Mutational analysis of a minibinder designed against adenosylmethionine decarboxylase

The target is adenosylmethionine decarboxylase from Actinomycetota.

Target sequence: MRLYAMDAWVRRPAVLTDVGTLRTSMYAAAEAGGATVVGEEFFVFPNGAVTGVLVLAQSHLSIHTWPELSLANVDLLSYGELRGDVVLRVLEERLDVERMNVTCIERAVG

Starting binder sequence: SKRPATPEEIYRFVVEESKRWYREEGYEEDPFMRLAALMEFVDAGEEVLLEGLPLEEAKERVSRIAEARLRRIVKALQ

Predicted complex (target, then binder):
């Protein structure tokens, strides 16, 4: 099981307050990586920041945005056949990421 | 001896149980509390998954952890 933590600085911070675009981007990314979405919740804070979670059949994908920093923090737990690298690449493309940092940690399950 | 719960079993439980919790607690129309419930159950589920418990024991432990954390969030909002 792999945990991916992506810090992504986007070229256009307006996307980070657009819950509709964030939601569709996360669904597209999850589907491209081979995941089935079984649950979701999104919330828009008063300052426009978005927190969202997609629960996948075997894992989860979450986003926390910081519009004032042009930053999205993305967490992806990848298990089984899920292509975590594909998920993050689709998010990079859809959010028009300028710079990012990705940490990947192998975790035991048992 | 019972086998450990699988990730799929845990994640399906987490989704359904978070919904049961926020409906019973009266938060179905509260997007912040729906998100909080799902996040706390997901987090608890992932912690418990690492313990390798059989499913019914895992469910009980997930609920205990998540609901305790949610009670603290509810108090913080009062």
């Amino acid at each position: 099981m792999r945990l991916y933590a992506m810090d992504a600085w986007v070229r256009r911070p307006a996307v980070l307050t657009d819950v509709g675009t964030l939601r569709t981007s996360m669904y597209a990314a999850a589907e491209a990586g081979g995941a089935t979405v079984v649950g979701e919740e999104f919330f828009v804070f008063p300052n426009g920041a978005v927190t969202g979670v997609l629960v996948l059949a075997q894992s989860h994908l979450s986003i926390h945005t910081w519009p004032e920093l042009s930053l999205a923090n993305v967490d992806l737990l990848s298990y089984g056949e899920l292509r975590g690298d594909v998920v993050l690449r689709v998010l990079e493309e859809r959010l028009d990421v300028e710079r990012m940092n990705v940490t990947c940690i192998e975790r035991a399950v048992g | 001896s019972k086998r450990p719960a699988t990730p799929e079993e845990i994640y399906r439980f987490v989704v359904e149980e978070s919904k049961r919790w926020y409906r019973e607690e009266g938060y179905e129309e509260d997007p912040f509390m729906r998100l909080a419930a799902l996040m706390e159950f997901v987090d608890a589920g992932e912690e418990v998954l690492l313990e390798g418990l059989p499913l019914e024991e895992a469910k009980e432990r997930v609920s205990r952890i998540a609901e305790a954390r949610l009670r603290r969030i509810v108090k913080a909002l009062q």

All structures and effects on binding come from a model that predicts complexes and scores their interfaces, and none is measured.

The first mutant carries Leu35Lys in the binder's second helix, where the leucine rests against target Glu41, Phe43 and Thr51. Predicted affinity falls steeply, and the starting design remains the running best. The model cannot place the mutant with confidence. Although lysine could in principle pair with target Glu41, the likely cost of burying its charge on these strands appears to dominate.

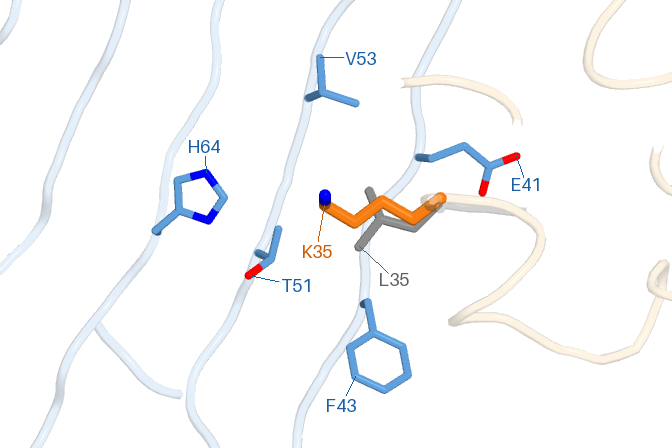
Leu35Lys beside target Glu41, Phe43 and Thr51, with the old side chain in gray, the new one in orange and target residues in blue. In every panel, a dashed line is a polar contact in that particular model; the text goes by what most predictions agree on, which may be fewer bonds.

Val42Gln, two turns along the same helix, replaces a valine that touches target His60. The mutant is inferior by the score and is set aside. Glutamine still meets His60, and binder Tyr11 gains contact with target Ala57. A polar amide may suit this site poorly because the nonpolar target residues Val53 and Val55 lie close by.

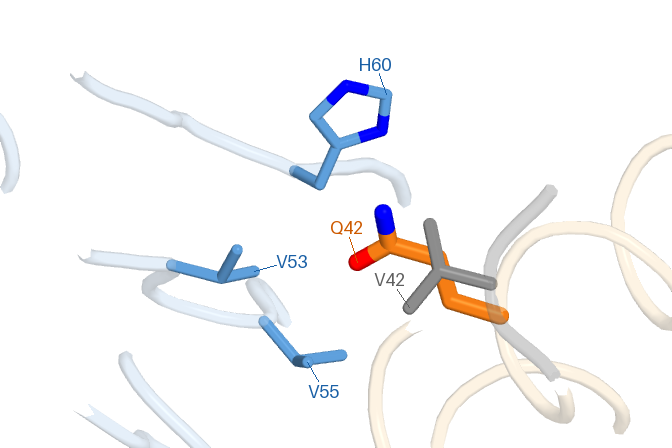
Val42Gln with target Val53, Val55 and His60.

The next mutant is Arg12Trp + Tyr22His + Arg34Trp + Leu50Met. Binder Arg12 and Tyr22 only graze target Val38 and Glu41, respectively, while Arg34 forms a salt bridge with target Glu41 and Leu50 contacts target Met1. The combination is predicted to be very harmful, and no reliable binding mode emerges. Loss of the salt bridge is a plausible cause, but the individual effects cannot be separated.

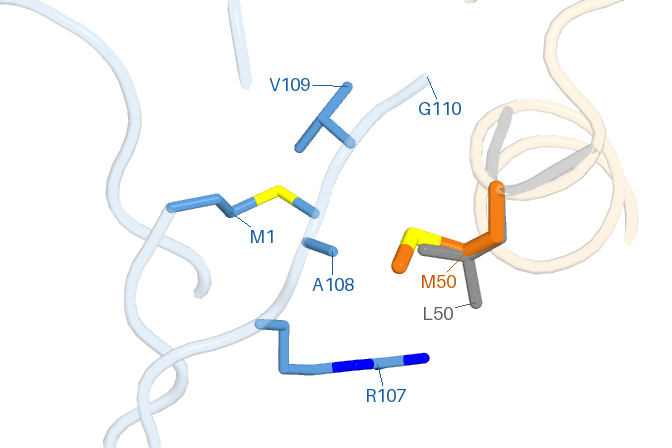
Leu50Met, overlaid on the earlier design's pose, with target Met1, Val109 and Gly110.

In Pro7Lys + Glu8Gln + Leu35Glu + Glu51Leu, the original proline lies against target Gln58 and Tyr79, and the leucine against target Glu41, Phe43 and Thr51. Binder Glu8 and Glu51 make only marginal contact with target Ala57 and Gly110, respectively. Predicted affinity falls sharply, and the binder's position becomes uncertain. A carboxylate at position 35 could be repelled by target Glu41, although the other mutations may contribute.

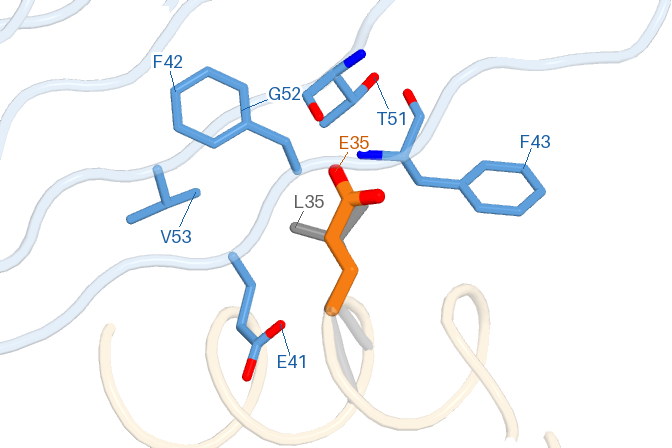
Leu35Glu, superimposed on the earlier design's pose, with target Glu41, Phe43 and Thr51.

Val42His alters the binder valine that adjoins target His60. By the score, this mutant is far inferior to the starting design. There is no trustworthy complex to inspect, but an imidazole ring may be too bulky and polar for the space that valine occupies.

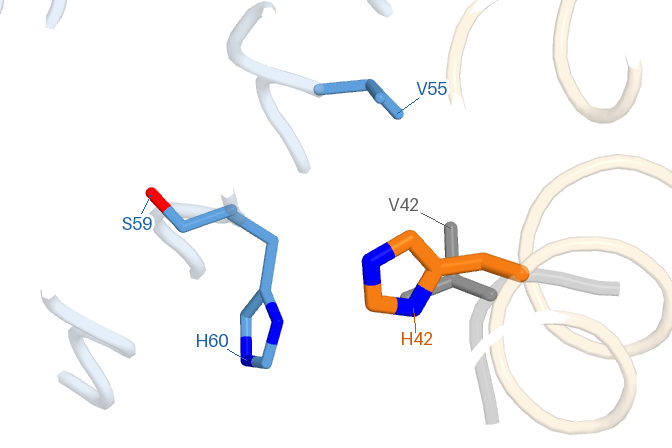
Val42His with target Val55, Ser59 and His60.

Tyr11Ser, in the first helix, removes a ring that lies over target Val55, Gln58 and Ser59. Predicted affinity rises, and the mutant becomes the running best. The serine hydrogen bonds to the backbone of target Leu56 and Ala57 and nestles against Ala57, where a strand gives way to a loop. The gain may come from these bonds, from relief of an awkwardly fitting ring, or from both.

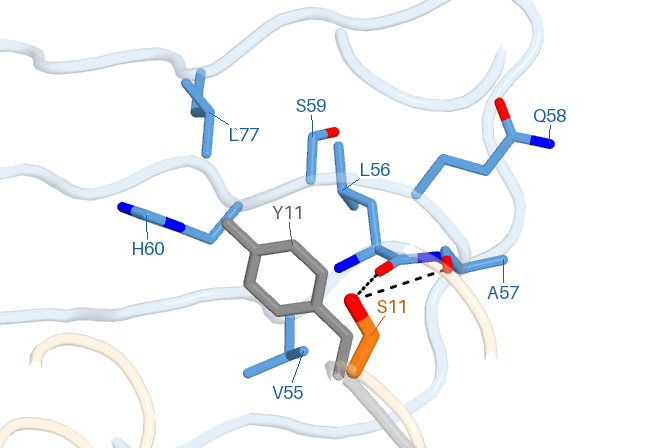
Tyr11Ser with target Val55, Leu56, Ala57, Gln58 and Ser59.

On this background, Met39Phe changes a second-helix methionine that contacts target Val53. The mutation is predicted to be harmful and is not kept. Phenylalanine reaches more of the target, touching Thr51, Val53, Ser62 and His64, so the contacts alone do not explain the loss. A rigid ring may be harder to accommodate than a flexible chain.

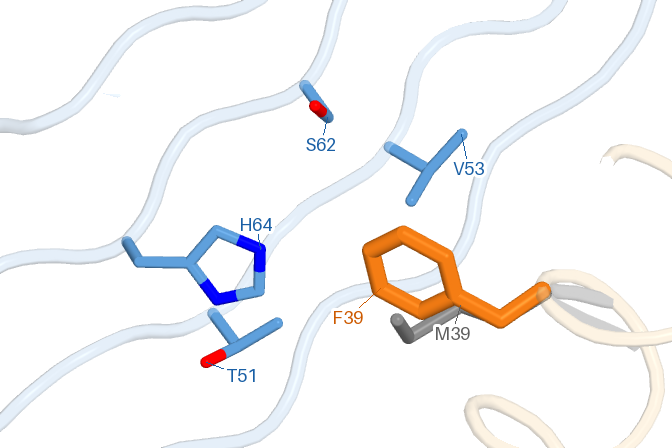
Met39Phe with target Thr51, Val53, Ser62 and His64.

Glu46Asp shortens an acidic side chain on the second helix that, in the running best, leans on target Leu77. This mutant is superior by the score and is carried forward. Aspartate forms hydrogen bonds with target His60 and Tyr79. The shorter chain probably holds its carboxylate at a suitable distance from both partners, with less flexibility to lose on binding.

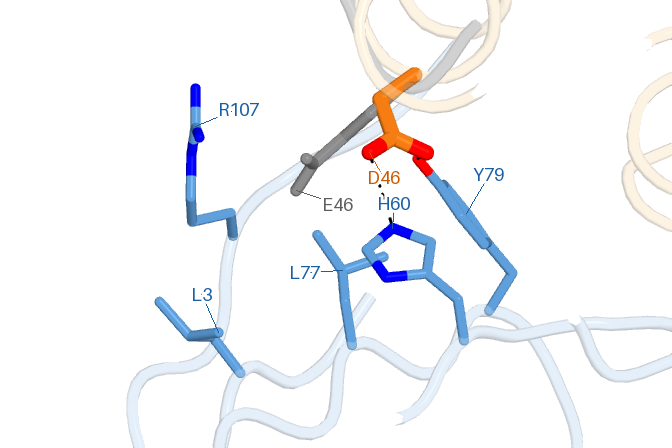
Glu46Asp with target His60, Leu77 and Tyr79.

Arg12Phe + Pro31Ser + Val42Ile + Leu50Met spans the first two helices. Beforehand, binder Arg12 brushes target Val38, while Pro31, Val42 and Leu50 contact target Phe43, His60 and Val109, respectively. Together the mutations are predicted to be helpful, and all four enter the running best. Phe12 now sits against target Val38, Ile42 against target Val53, Val55 and His60, and Met50 against target Met1 and Val109, whereas Ser31 scarcely reaches target Phe42 and Phe43. Binder Leu38 takes over from Met39 in touching target Val53, and a backbone hydrogen bond between binder Glu8 and target Ala57 is lost. Fuller coverage of nonpolar surface probably underlies the gain, though no single mutation can be credited.

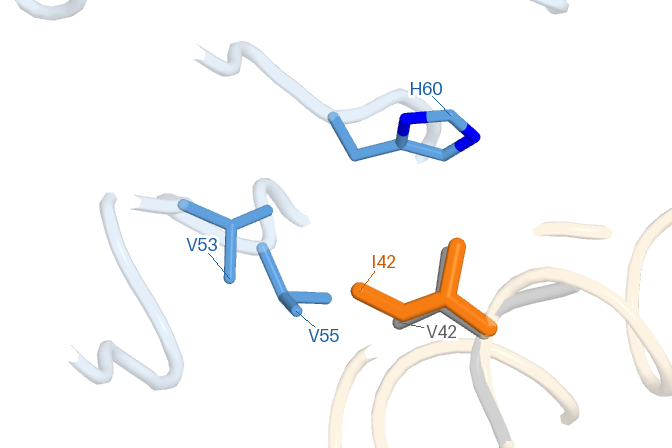
Val42Ile with target Val53, Val55 and His60.

Phe32Tyr adds a hydroxyl to a ring early in the second helix that meets target Phe43. Predicted affinity is essentially unchanged, and the running best keeps phenylalanine. Tyrosine makes the same contact, which suggests that the hydroxyl neither contributes nor interferes.

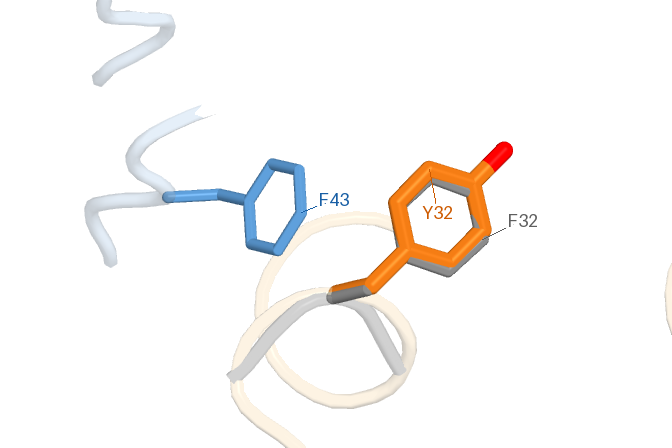
Phe32Tyr with target Phe43.

Asp46Asn substitutes a neutral amide for the carboxylate that hydrogen bonds to target His60 and Tyr79. A large fall in predicted affinity follows. Asparagine makes only faint contact with target His60 and Leu77, while binder Leu49 separates from target Tyr79 and binder Met50 from target Val109. Since the two side chains are similar in size, the negative charge, or having two acceptor oxygens, seems to secure this end of the helix.

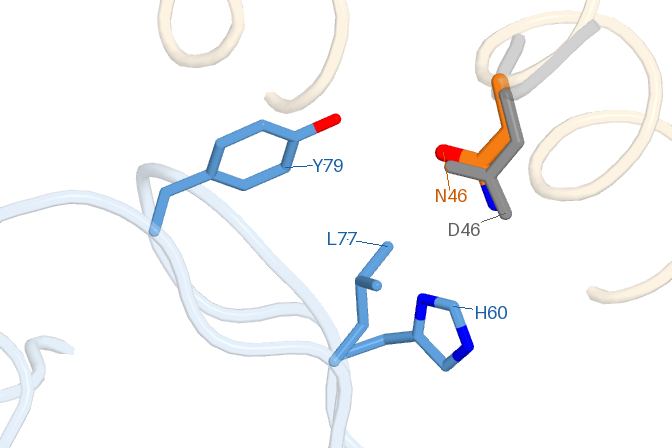
Asp46Asn with target His60, Leu77 and Tyr79.

Leu35His replaces the leucine seated among target Glu41, Phe43 and Thr51. It is predicted to be severely harmful, and the model finds no convincing arrangement of the two proteins. Histidine is often uncharged, so polarity or a flat ring shape may be enough to disturb this site.

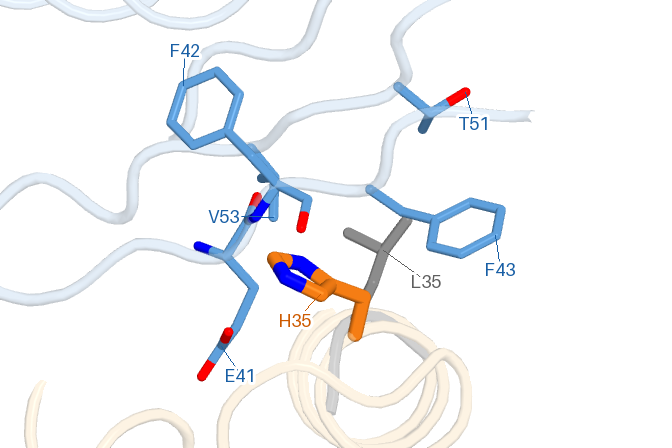
Leu35His, overlaid on the earlier design's pose, with target Glu41, Phe43 and Thr51.

Val15Phe + Leu35Lys + Leu38Arg + Ile42Asn changes four aliphatic residues. Binder Val15 contacts target Val38, Gly39 and Val55, and Leu35 contacts target Glu41, Phe43 and Thr51. Binder Leu38 covers target Glu40, Glu41, Val53 and Val55, and Ile42 covers target Val53, Val55 and His60. The mutant is greatly inferior by the score and has no dependable modelled complex. Leu35Lys alone has a similar effect in the starting design and may suffice here, although further polar groups over the target's valines probably add to the cost.

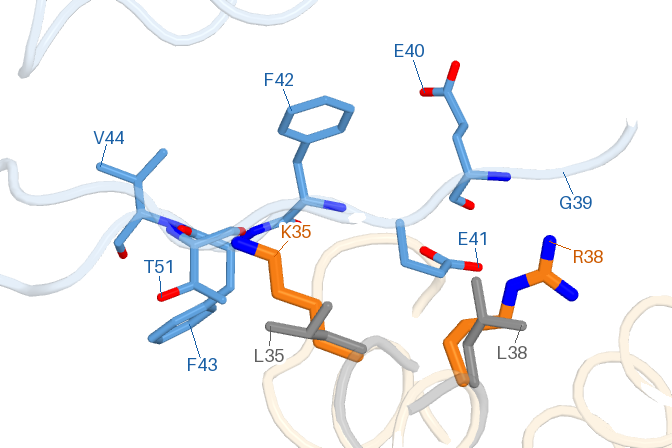
Leu38Arg and Leu35Lys, superimposed on the earlier design's pose, with target Glu40, Glu41, Phe43 and Thr51.

Asp46Glu lengthens the side chain bonded to target His60 and Tyr79, returning it to the starting residue. Predicted affinity falls, though less than with asparagine, and aspartate stays. Glutamate gives up both hydrogen bonds and rests on target Leu77. Taken together, the variants at this position suggest that both charge and reach matter.

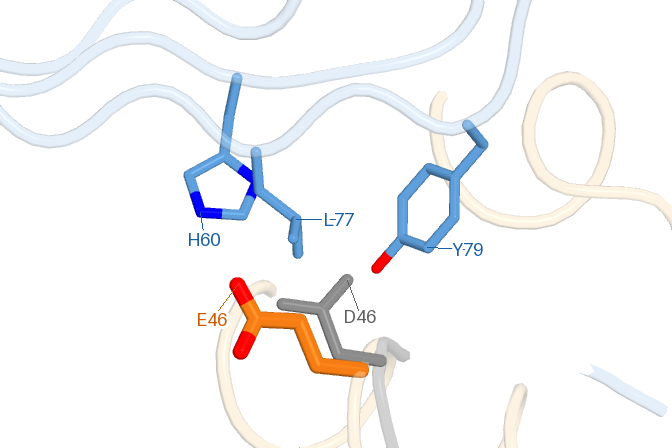
Asp46Glu with target His60, Leu77 and Tyr79.

Leu35Arg puts a long, basic side chain in place of the leucine contacting target Glu41, Phe43 and Thr51. The mutation is predicted to be strongly harmful, leaving the binding mode unresolved. As with lysine, the prospect of pairing with target Glu41 apparently does not make up for the loss of a well-fitted hydrophobic group.

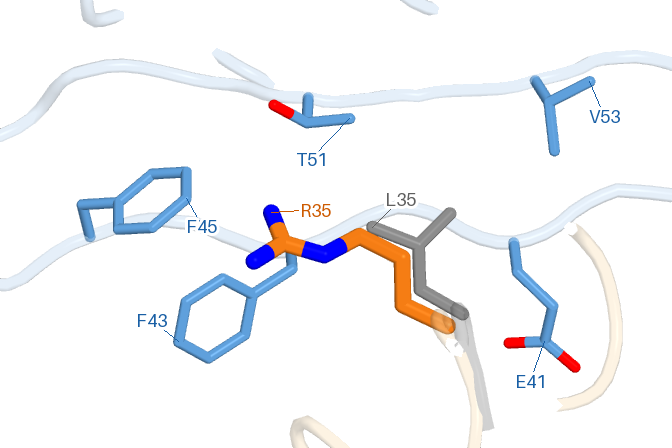
Leu35Arg, laid over the earlier design's pose, with target Glu41, Phe43, Phe45 and Thr51.

In Ala5Leu + Val15Tyr + Leu49Ile + Ile65Glu, neither Ala5, in a binder loop, nor Ile65, in the third helix, has a consistent target contact. Binder Val15 touches target Val38, Gly39 and Val55, and Leu49 touches target Tyr79. Predicted affinity falls a long way. Tyr15 and Ile49 keep the same partners, and the other two positions still make no stable contact. Target Val53, however, now meets binder Leu35 and Met39 instead of Leu38 and Ile42, and binder Met50 gains a backbone hydrogen bond to target Gly110. The large tyrosine may shift the helices, or Glu65 may disturb the binder's own packing, but neither effect is isolated.

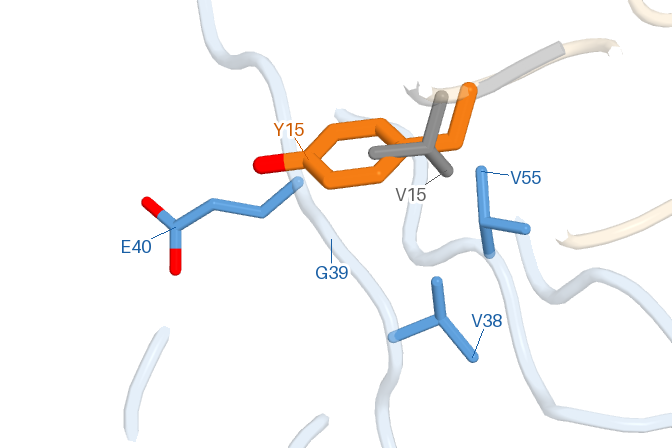
Val15Tyr with target Val38, Gly39, Glu40 and Val55.

Pro4Arg lies in the binder's N-terminal loop, where proline has no lasting contact with the target. The mutation is predicted to be harmless but offers no clear gain, and it is not adopted. Arginine reaches target Gly110 while binder Met50 loses target Val109, peripheral changes that may cancel or simply matter little.

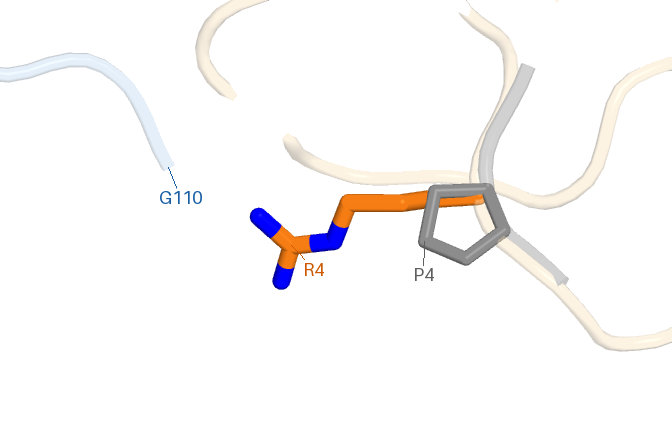
Pro4Arg with target Gly110.

Ser11Met replaces the serine that hydrogen bonds to the backbone of target Leu56 and Ala57. By the score the mutant is about level with the running best, which retains serine. Methionine lies along target Val55, Ala57, Gln58 and His60, and this packing apparently compensates for the lost bonds. Neither small size nor hydrogen bonding therefore seems essential here, and the drawback of the original tyrosine may be its broad, rigid ring.

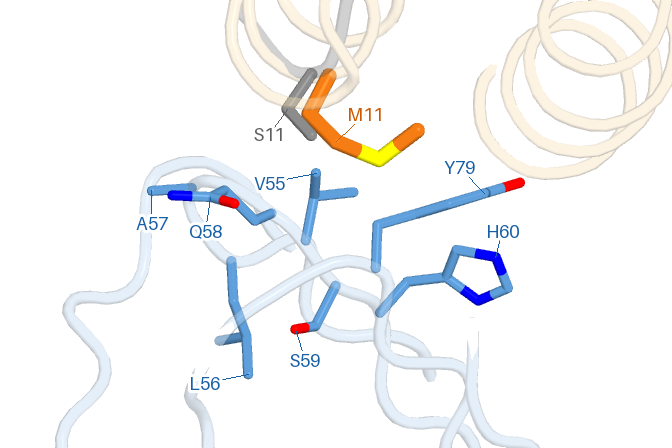
Ser11Met with target Val55, Leu56, Ala57, Gln58 and His60.

The best design overall carries Tyr11Ser + Arg12Phe + Pro31Ser + Val42Ile + Glu46Asp + Leu50Met. It is far superior to the starting design by the score, and its interface is predicted with confidence.

Final binder sequence: SKRPATPEEISFFVVEESKRWYREEGYEEDSFMRLAALMEFIDAGDEVLMEGLPLEEAKERVSRIAEARLRRIVKALQ

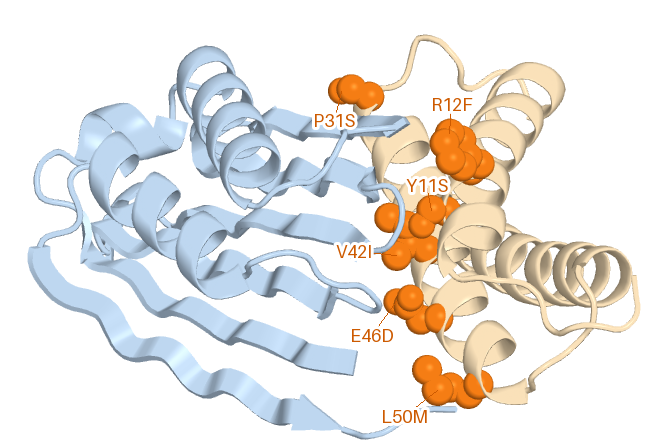
The final complex, with the target in pale blue, the binder in pale orange and side chains that differ from the start as orange spheres.

The predictions favor a binder that lays aliphatic side chains across the target's strands. Binder Leu35 sits by target Phe43 and Thr51, Leu38 and Ile42 cover target Val53 and Val55, and Val15 meets target Val38 and Gly39. Binder Phe12 and Met50 extend this nonpolar surface, although they and Ile42 are favored only as part of a group. Around the edge, binder Pro7 and Leu49 contact target Tyr79, and either phenylalanine or tyrosine at position 32 suits target Phe43.

The clearest polar preference is for aspartate at binder position 46, bonding to target His60 and Tyr79. Position 11 accepts serine or methionine beside target Ala57. Binder Arg34 and Tyr22 form a salt bridge and a hydrogen bond with target Glu41, though neither is tested alone. The predictions argue against charged or polar residues at position 35, glutamine or histidine at 42, asparagine or glutamate at 46, tyrosine at 11 and phenylalanine at 39. Aromatic residues at position 15 are also suspect, but that evidence comes only from combined mutations.